Student: The target is a DUF5405 domain-containing protein from Buttiauxella: MSNRRIIVKNWYAVSKLNGSFVLADVKHDKDTGAVSYPTVAIYSSELKLISDLINLMVKRAIFLKRVNNANELLKEINHCGELCQTAMNKINNIEG

The starting nanobody, numbered sequentially along its chain, is: EVQLVESGGGLVQAGGSLRLSCVASGITFDFEVAAWYRQPPGNERDWVATILGDDTHYADSVKGRFTVSRDNAKNTLYLQMNSLEPEDTATYYCWDDAFDIWGQGTLVTVSS

Predicted starting complex, target first:
């Protein structure tokens, strides 16, 4: 079985390891092309991963000024939720 | 068992275009994180382009001329090379992160 990582919002990678869920940053070296995945957190439940990941993605979008008002915020939350659902479906389909 | 096979290389005149393909075999996968590298004759392997989820990244020497893309339905990674220069002459390799595997390479020769 591969150690497949699912890239979410191009900032984070999620994977499943021994029944746990791993959240990692994505780092890409512009000079060498090297990619690395420093671990952010490990979760025993899918719900805890999804909750934290949505929160992280939304906070980063606000910090980067990609979200500037309440209407954009609501759309971003819904989009992040869809991305997380897609990522979990991909992870769970690898198992089954 | 999982293998990457590059194709589309050849001889082209400066200013020309080529599209390289990298086909995965053995299982279905989607090139979620993948890259192109090249090795000019007698030189070290250099990074060319990376696809990383929905983002793409390029070495400065190819930015604006090369485009990396994927077609998951065909298990294929592409490198579109436009405005080719003699300095682009190299063997081009694809790499996949999930399996940490490389293709055999395809030779591109750009004549002046």
């Amino acid at each position: 079985m591969s150690n497949r990582r699912i890239i979410v919002k191009n900032w984070y990678a999620v994977s499943k390891l021994n029944g746990s869920f791993v959240l990692a940053d994505v780092k890409h070296d512009k000079d060498t092309g090297a990619v690395s995945y420093p671990t952010v957190a490990i979760y025993s439940s899918e719900l805890k991963l999804i909750s934290d990941l949505i929160n992280l993605m939304v906070k980063r979008a606000i910090f980067l000024k990609r979200v500037n008002n309440a209407n954009e915020l609501l759309k971003e939350i819904n989009h992040c939720g869809e991305l997380c659902q897609t990522a979990m479906n991909k992870i769970n389909n690898i198992e089954g | 068992e999982v293998q990457l096979v590059e194709s589309g290389g050849g001889l082209v005149q400066a200013g020309g275009s080529l599209r390289l393909s990298c086909v995965a075999s053995g299982i279905t996968f989607d090139f979620e994180v993948a890259a192109w590298y090249r090795q000019p004759p007698g030189n070290e392997r250099d990074w060319v382009a990376t696809i990383l989820g929905d983002d793409t990244h390029y070495a400065d020497s190819v930015k604006g001329r090369f485009t990396v893309s994927r077609d998951n339905a065909k298990n294929t990674l592409y490198l579109q090379m436009n405005s080719l220069e003699p300095e682009d002459t190299a063997t081009y390799y694809c790499w996949d992160d999930a399996f940490d595997i490389w293709g055999q390479g395809t030779l591109v020769t750009v004549s002046s």

Tutor: Everything we say about structures and binding comes from computed predictions, not from measurements.

Student: The first design is L52->I/G53->D/F99->D. The binder's L52 rests against target I7, V26, H28 and V35, its G53 grazes target I7 and N10, and its F99 meets target S2. What happens?

Tutor: It is a better predicted binder and becomes the running best, with all three changes kept. I52 lies against target N10, V26 and H28, D53 leans on N10, and D99 has no steady partner. Fuller contact between the CDR2 loop and N10 may help, but no single change can take the credit.

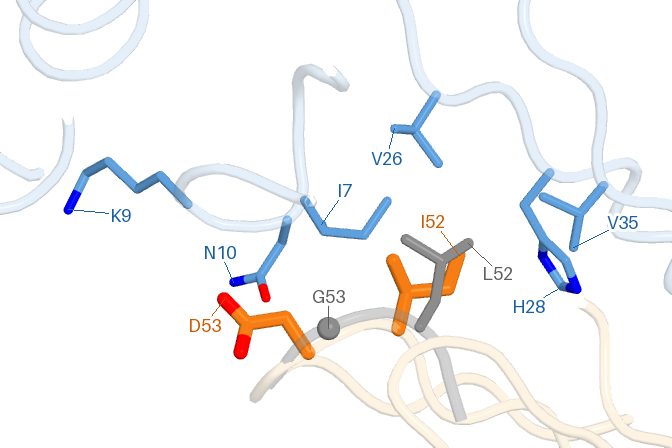
L52->I/G53->D near target I7, N10, V26, H28 and V35, with old side chains gray, new ones orange and target residues blue. Throughout, dashed lines are the polar contacts of just the one model drawn; a bond that most other predictions lack is treated as absent in the text.

Student: In CDR3, D97 forms a salt bridge with target R5, and both touches and hydrogen-bonds to target Y37. What does D97->S do?

Tutor: It gives a poorer predicted binder. Serine keeps the hydrogen bond but loses the packing and the salt bridge. The likely cost is giving up R5 with nothing nearby to compensate, and a new salt bridge from binder E32 to target K90 does not make up for it.

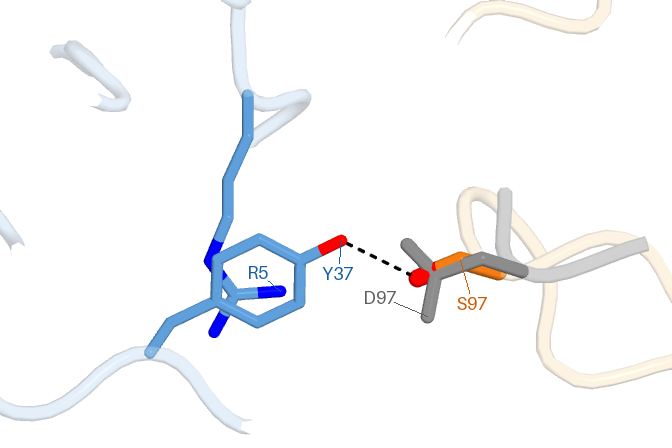
D97->S beside target R5 and Y37.

Student: H57 in CDR2 sits against target H28. How about H57->Y?

Tutor: The design is a comparable predicted binder, so the running best stays. Tyrosine also lies against H28, which suggests that either aromatic ring can supply this contact.

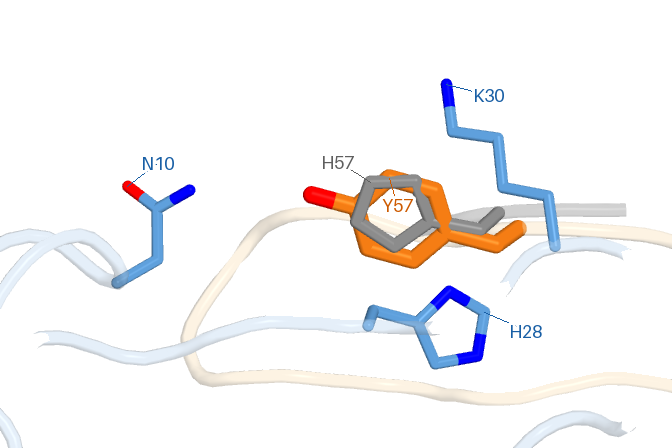
H57->Y with target N10, H28 and K30.

Student: And A98->I, where the CDR3 alanine has no lasting contact with the target?

Tutor: That is a poorer predicted binder. Isoleucine finds no steady partner either, although binder E32 again pairs with target K90. The contacts do not explain the decline.

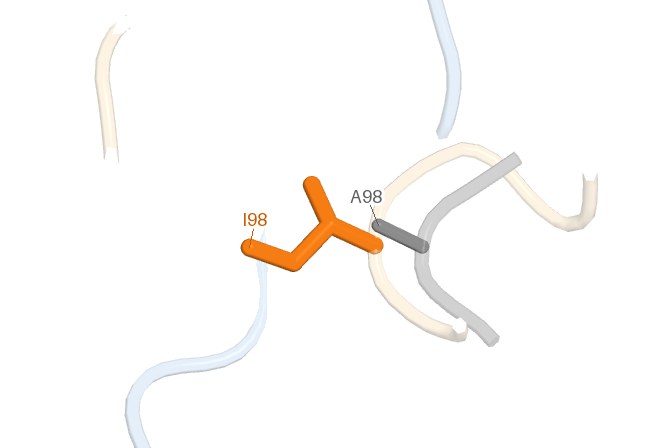
A98->I, with no target residue near enough to draw.

Student: Next is T50->Y/I52->H/D97->W. T50 in CDR2 touches and hydrogen-bonds to target H28, I52 meets target N10, V26 and H28, and D97 holds target R5 and Y37.

Tutor: This is a far poorer predicted binder. It cannot be placed on the target with confidence, so there are no new contacts to read. Three rings replace smaller side chains, plausibly crowding the interface while removing the charge that pairs with R5.

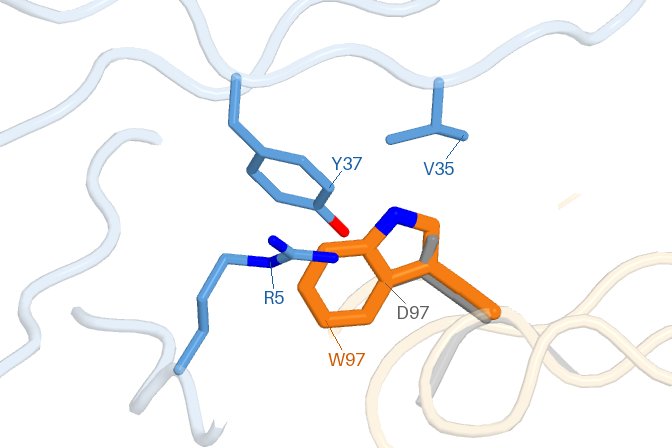
D97->W laid onto the earlier design's pose, near target R5, V35 and Y37.

Student: What about T50->Y/D53->I/D54->N, all in CDR2? T50 bonds to target H28, while D53 rests on target N10 and D54 only brushes it.

Tutor: Again a far poorer predicted binder, with no reliable placement. Tyrosine may be too long to put its hydroxyl where threonine does, and isoleucine offers the polar N10 no side-chain hydrogen bond. These possibilities cannot be separated here.

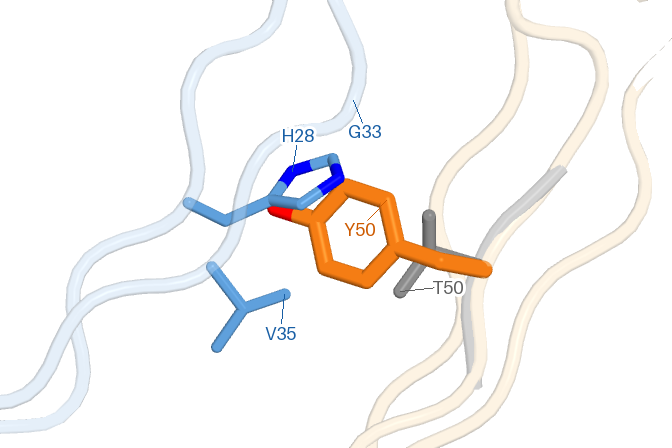
T50->Y overlaid on the earlier design's pose, with target H28, G33 and V35.

Student: V33 in CDR1 nestles against target I7 and V35, and D53 and D54 lie by target N10. How does V33->L/D53->N/D54->S fare?

Tutor: It comes out a much poorer predicted binder, and its position on the target is uncertain. Leucine is still hydrophobic, but its extra length may not fit. Removing two negative charges from CDR2 could also matter.

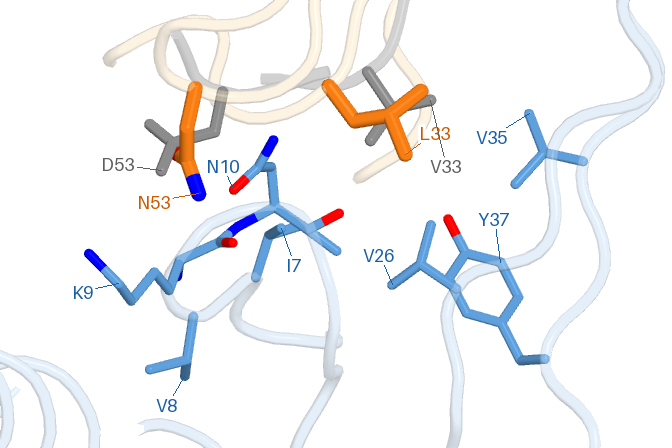
V33->L/D53->N among target I7, K9, N10, V26 and V35.

Student: Take V33->M/D54->H/D55->Q. V33 contacts target I7 and V35, D54 skims target N10, and D55 presses against that same asparagine.

Tutor: The result is a far poorer predicted binder, without a trustworthy model of the complex. Even flexible methionine may need more room than valine leaves, though the two CDR2 changes could equally be responsible.

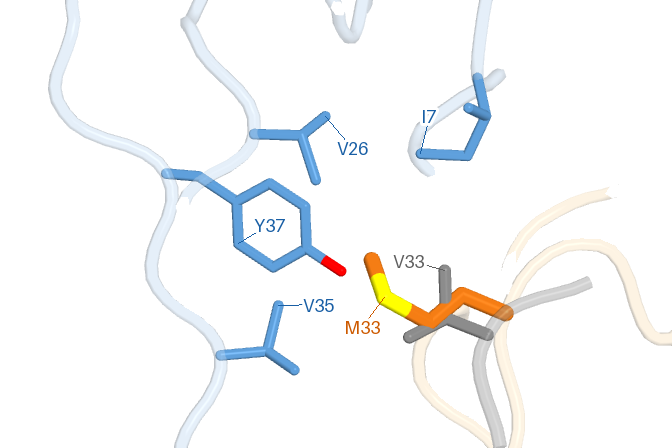
V33->M near target I7, V26, V35 and Y37.

Student: What of T50->I/W95->F/D97->P? T50 bonds to target H28, W95 in CDR3 covers target V35, and D97 engages target R5 and Y37.

Tutor: Together they make a much poorer predicted binder that finds no convincing position. Isoleucine lacks the hydroxyl, phenylalanine offers a smaller surface, and proline removes a charge while constraining the backbone. Any of these might undo the fit.

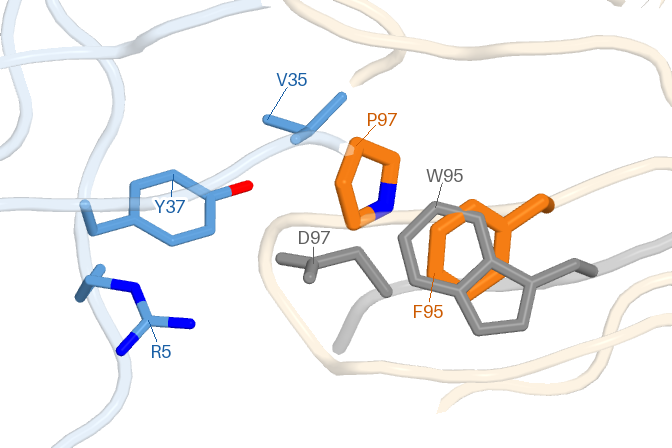
D97->P/W95->F with target R5, V35 and Y37.

Student: Then I52->V/D55->N/W95->Q. I52 touches target N10, V26 and H28, D55 also meets N10, and W95 lies on target V35.

Tutor: This too is a far poorer predicted binder, with no dependable contacts to inspect. Trimming isoleucine and swapping tryptophan for a polar amide probably leave less hydrophobic cover for the two target valines.

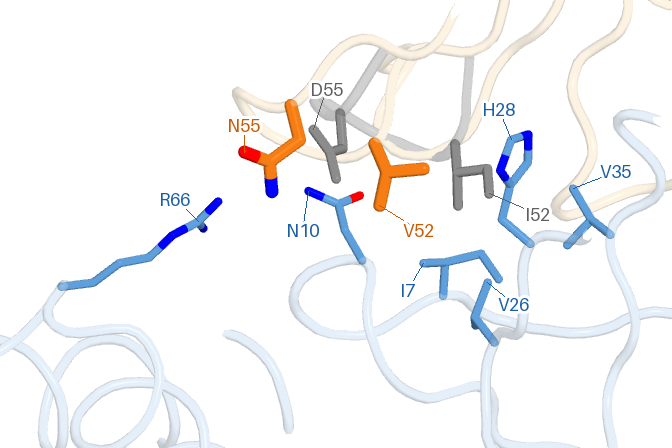
I52->V/D55->N near target I7, N10, V26, H28 and V35.

Student: How does T50->N/D55->K/D97->N do? The old residues contact the target at H28, at N10, and at R5 and Y37, respectively.

Tutor: It is a much poorer predicted binder, and its docking is unresolved. Asparagine resembles aspartate in shape but cannot form the salt bridge. The design also becomes more positive, which may sit badly with a target surface rich in arginine and lysine.

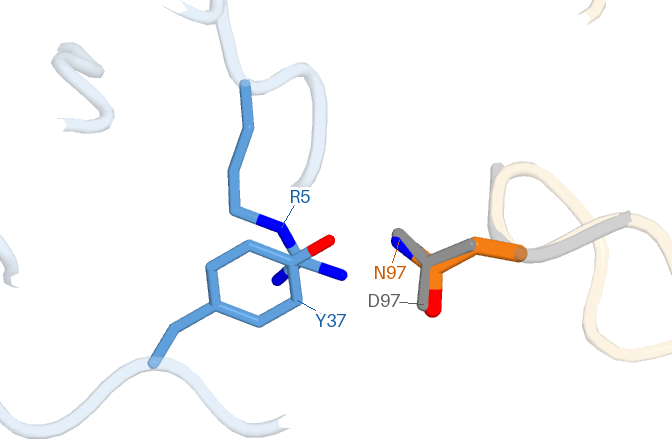
D97->N placed on the earlier design's pose, beside target R5 and Y37.

Student: And V33->F/D54->N/D97->I? V33 sits on target I7 and V35, D54 just reaches target N10, and D97 holds target R5 and Y37.

Tutor: Another far poorer predicted binder, with no clear placement. Leucine, methionine and phenylalanine at 33 have now all accompanied this outcome. That suggests limited room, but each comes with other changes, here including loss of the charge facing R5.

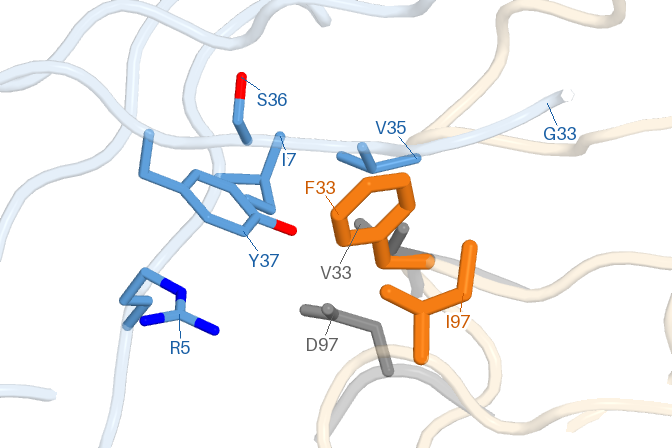
V33->F/D97->I laid onto the earlier design's pose, near target R5, I7, V35 and Y37.

Student: Consider I52->L/D53->N/T56->L. I52 meets target N10, V26 and H28, D53 leans on N10, and T56 has no regular partner.

Tutor: That design is a poorer predicted binder. L52 keeps target N10 and V26 but loses H28, N53 touches N10 and adds a hydrogen bond to it, and L56 makes no steady contact. The lost packing, the lost charge or an unpartnered hydrophobic side chain may outweigh the new bond.

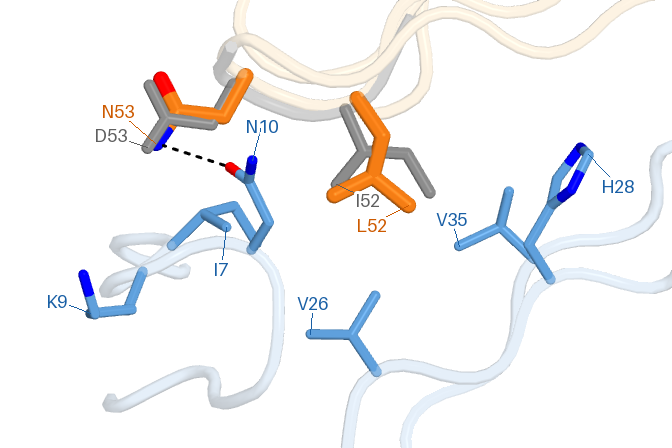
I52->L/D53->N with target K9, N10, V26 and H28.

Student: What comes of T50->F/D55->L/W95->I? These binder residues currently touch target H28, N10 and V35, in that order.

Tutor: A far poorer predicted binder, whose arrangement on the target is in doubt. Phenylalanine cannot reproduce threonine's hydrogen bond, and isoleucine lacks tryptophan's broad face. Hydrophobicity seems no substitute for the right shape and polar groups.

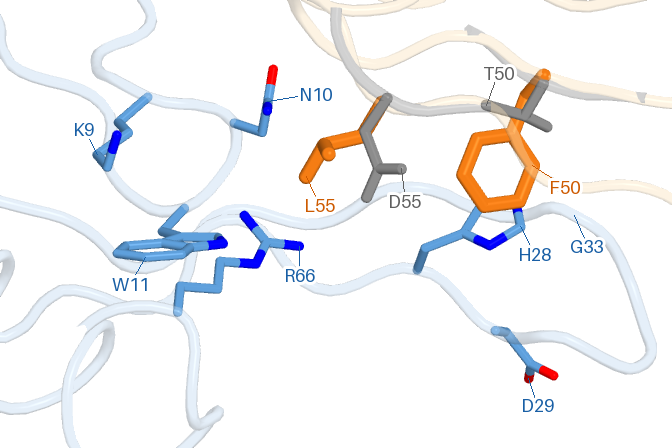
T50->F/D55->L overlaid on the earlier design's pose, near target N10, W11, H28 and G33.

Student: Now T50->V/D54->Y/W95->R, where T50 bonds to target H28, D54 brushes target N10, and W95 covers target V35.

Tutor: It is a much poorer predicted binder and cannot be positioned reliably. Valine is about threonine's size, so any cost at 50 would likely come from the missing hydroxyl. But a charged arginine beside V35, or the bulky tyrosine, could also be to blame.

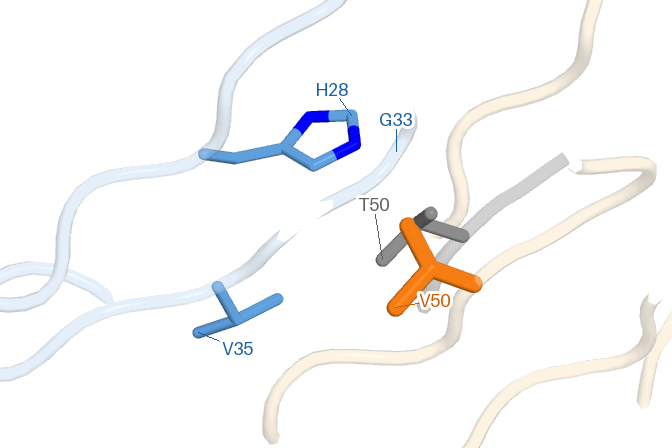
T50->V beside target H28, G33 and V35.

Student: What about H57->Y/D97->G/A98->I? H57 rests on target H28, D97 engages target R5 and Y37, and A98 has no steady contact.

Tutor: This is a better predicted binder, and all three changes enter the running best. Y57 stays on target H28, G97 hydrogen-bonds through its backbone to target Y37, and I98 lies against target R4 and R5. Elsewhere, binder D30 gains a salt bridge and a backbone hydrogen bond to R4, and binder D53 reaches target K9.

On their own, H57->Y makes little difference and A98->I gives a poorer predicted binder, so context matters. Glycine may let CDR3 bend enough for isoleucine to reach the arginines' hydrocarbon stems. That would compensate for the lost R5 salt bridge in a way that D97->S does not.

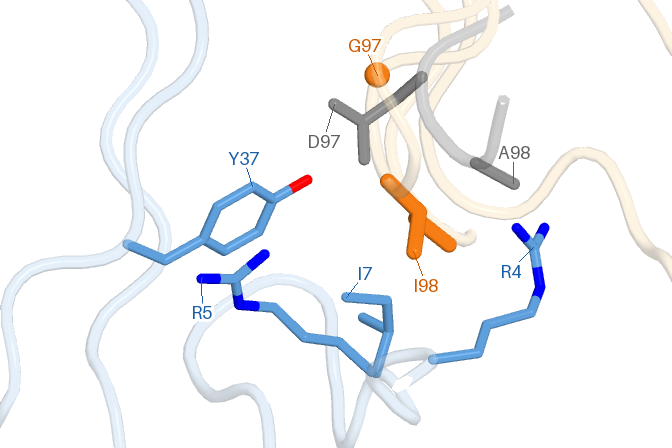
A98->I/D97->G with target R4, R5, I7 and Y37.

Student: In this running best, D55 touches target N10 and hydrogen-bonds to it. What does D55->V do?

Tutor: It yields a better predicted binder, and the change is kept. Valine still lies against N10 but without the hydrogen bond, and binder D53 loses a bond to the N10 backbone. The contacts alone do not explain the gain, though partly burying valine may cost less than stripping water from aspartate.

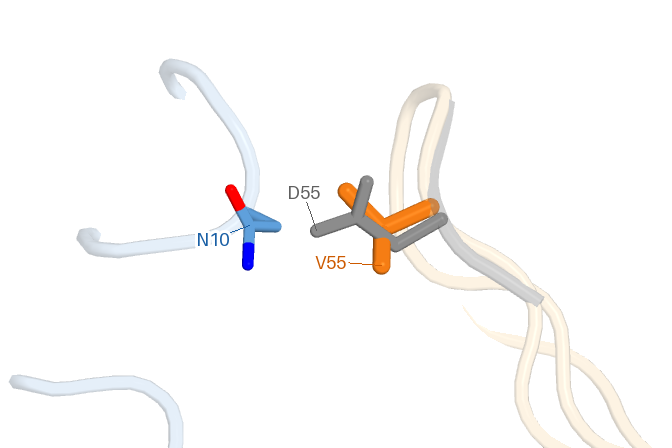
D55->V next to target N10.

Student: Which design is best overall?

Tutor: The one carrying L52->I/G53->D/D55->V/H57->Y/D97->G/A98->I/F99->D. It is a far better predicted binder than the start, with a confidently modelled interface: EVQLVESGGGLVQAGGSLRLSCVASGITFDFEVAAWYRQPPGNERDWVATIIDDVTYYADSVKGRFTVSRDNAKNTLYLQMNSLEPEDTATYYCWDGIDDIWGQGTLVTVSS

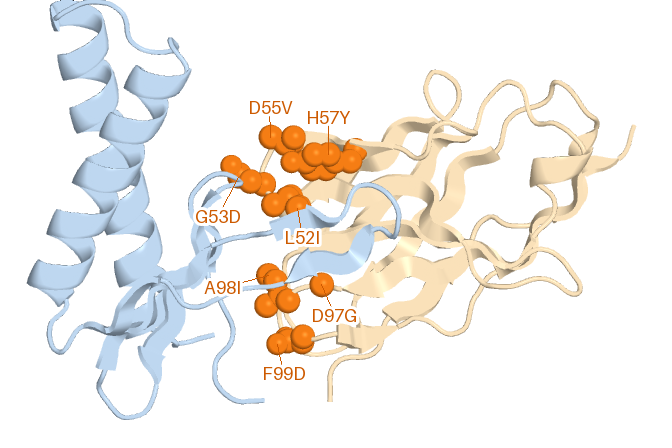
The whole final complex, with the target pale blue, the binder pale orange and side chains that differ from the start as orange spheres.

Student: So what does this target want from a binder?

Tutor: The predictions favor a close hydrophobic fit over target I7, V26 and V35, supplied by compact V33 and I52 and the broad ring of W95. Around target H28, they favor a small hydrogen-bonding threonine at binder position 50 and an aromatic ring at 57. Target N10 is met by binder I52, D53, V55 and a hydrogen bond from Y57. The framework takes part too, though it is never varied: binder W47 lies on target H28, K30, T32 and G33, and the binder's own Y37 bonds to the backbone of the last two.

At the target's basic N-terminal stretch, the favored design combines acids with nonpolar packing. Binder D30, D96 and D99 form salt bridges with target R4, binder F29 rests against it, and binder I98 covers both R4 and R5, with glycine beside it at 97.

The predictions argue against removing the binder's D97 with nothing else to engage R5, and against adding I98 alone. They also disfavor designs that enlarge V33 or replace T50, D54 or W95, although those changes only ever appear in groups, so their individual costs remain uncertain.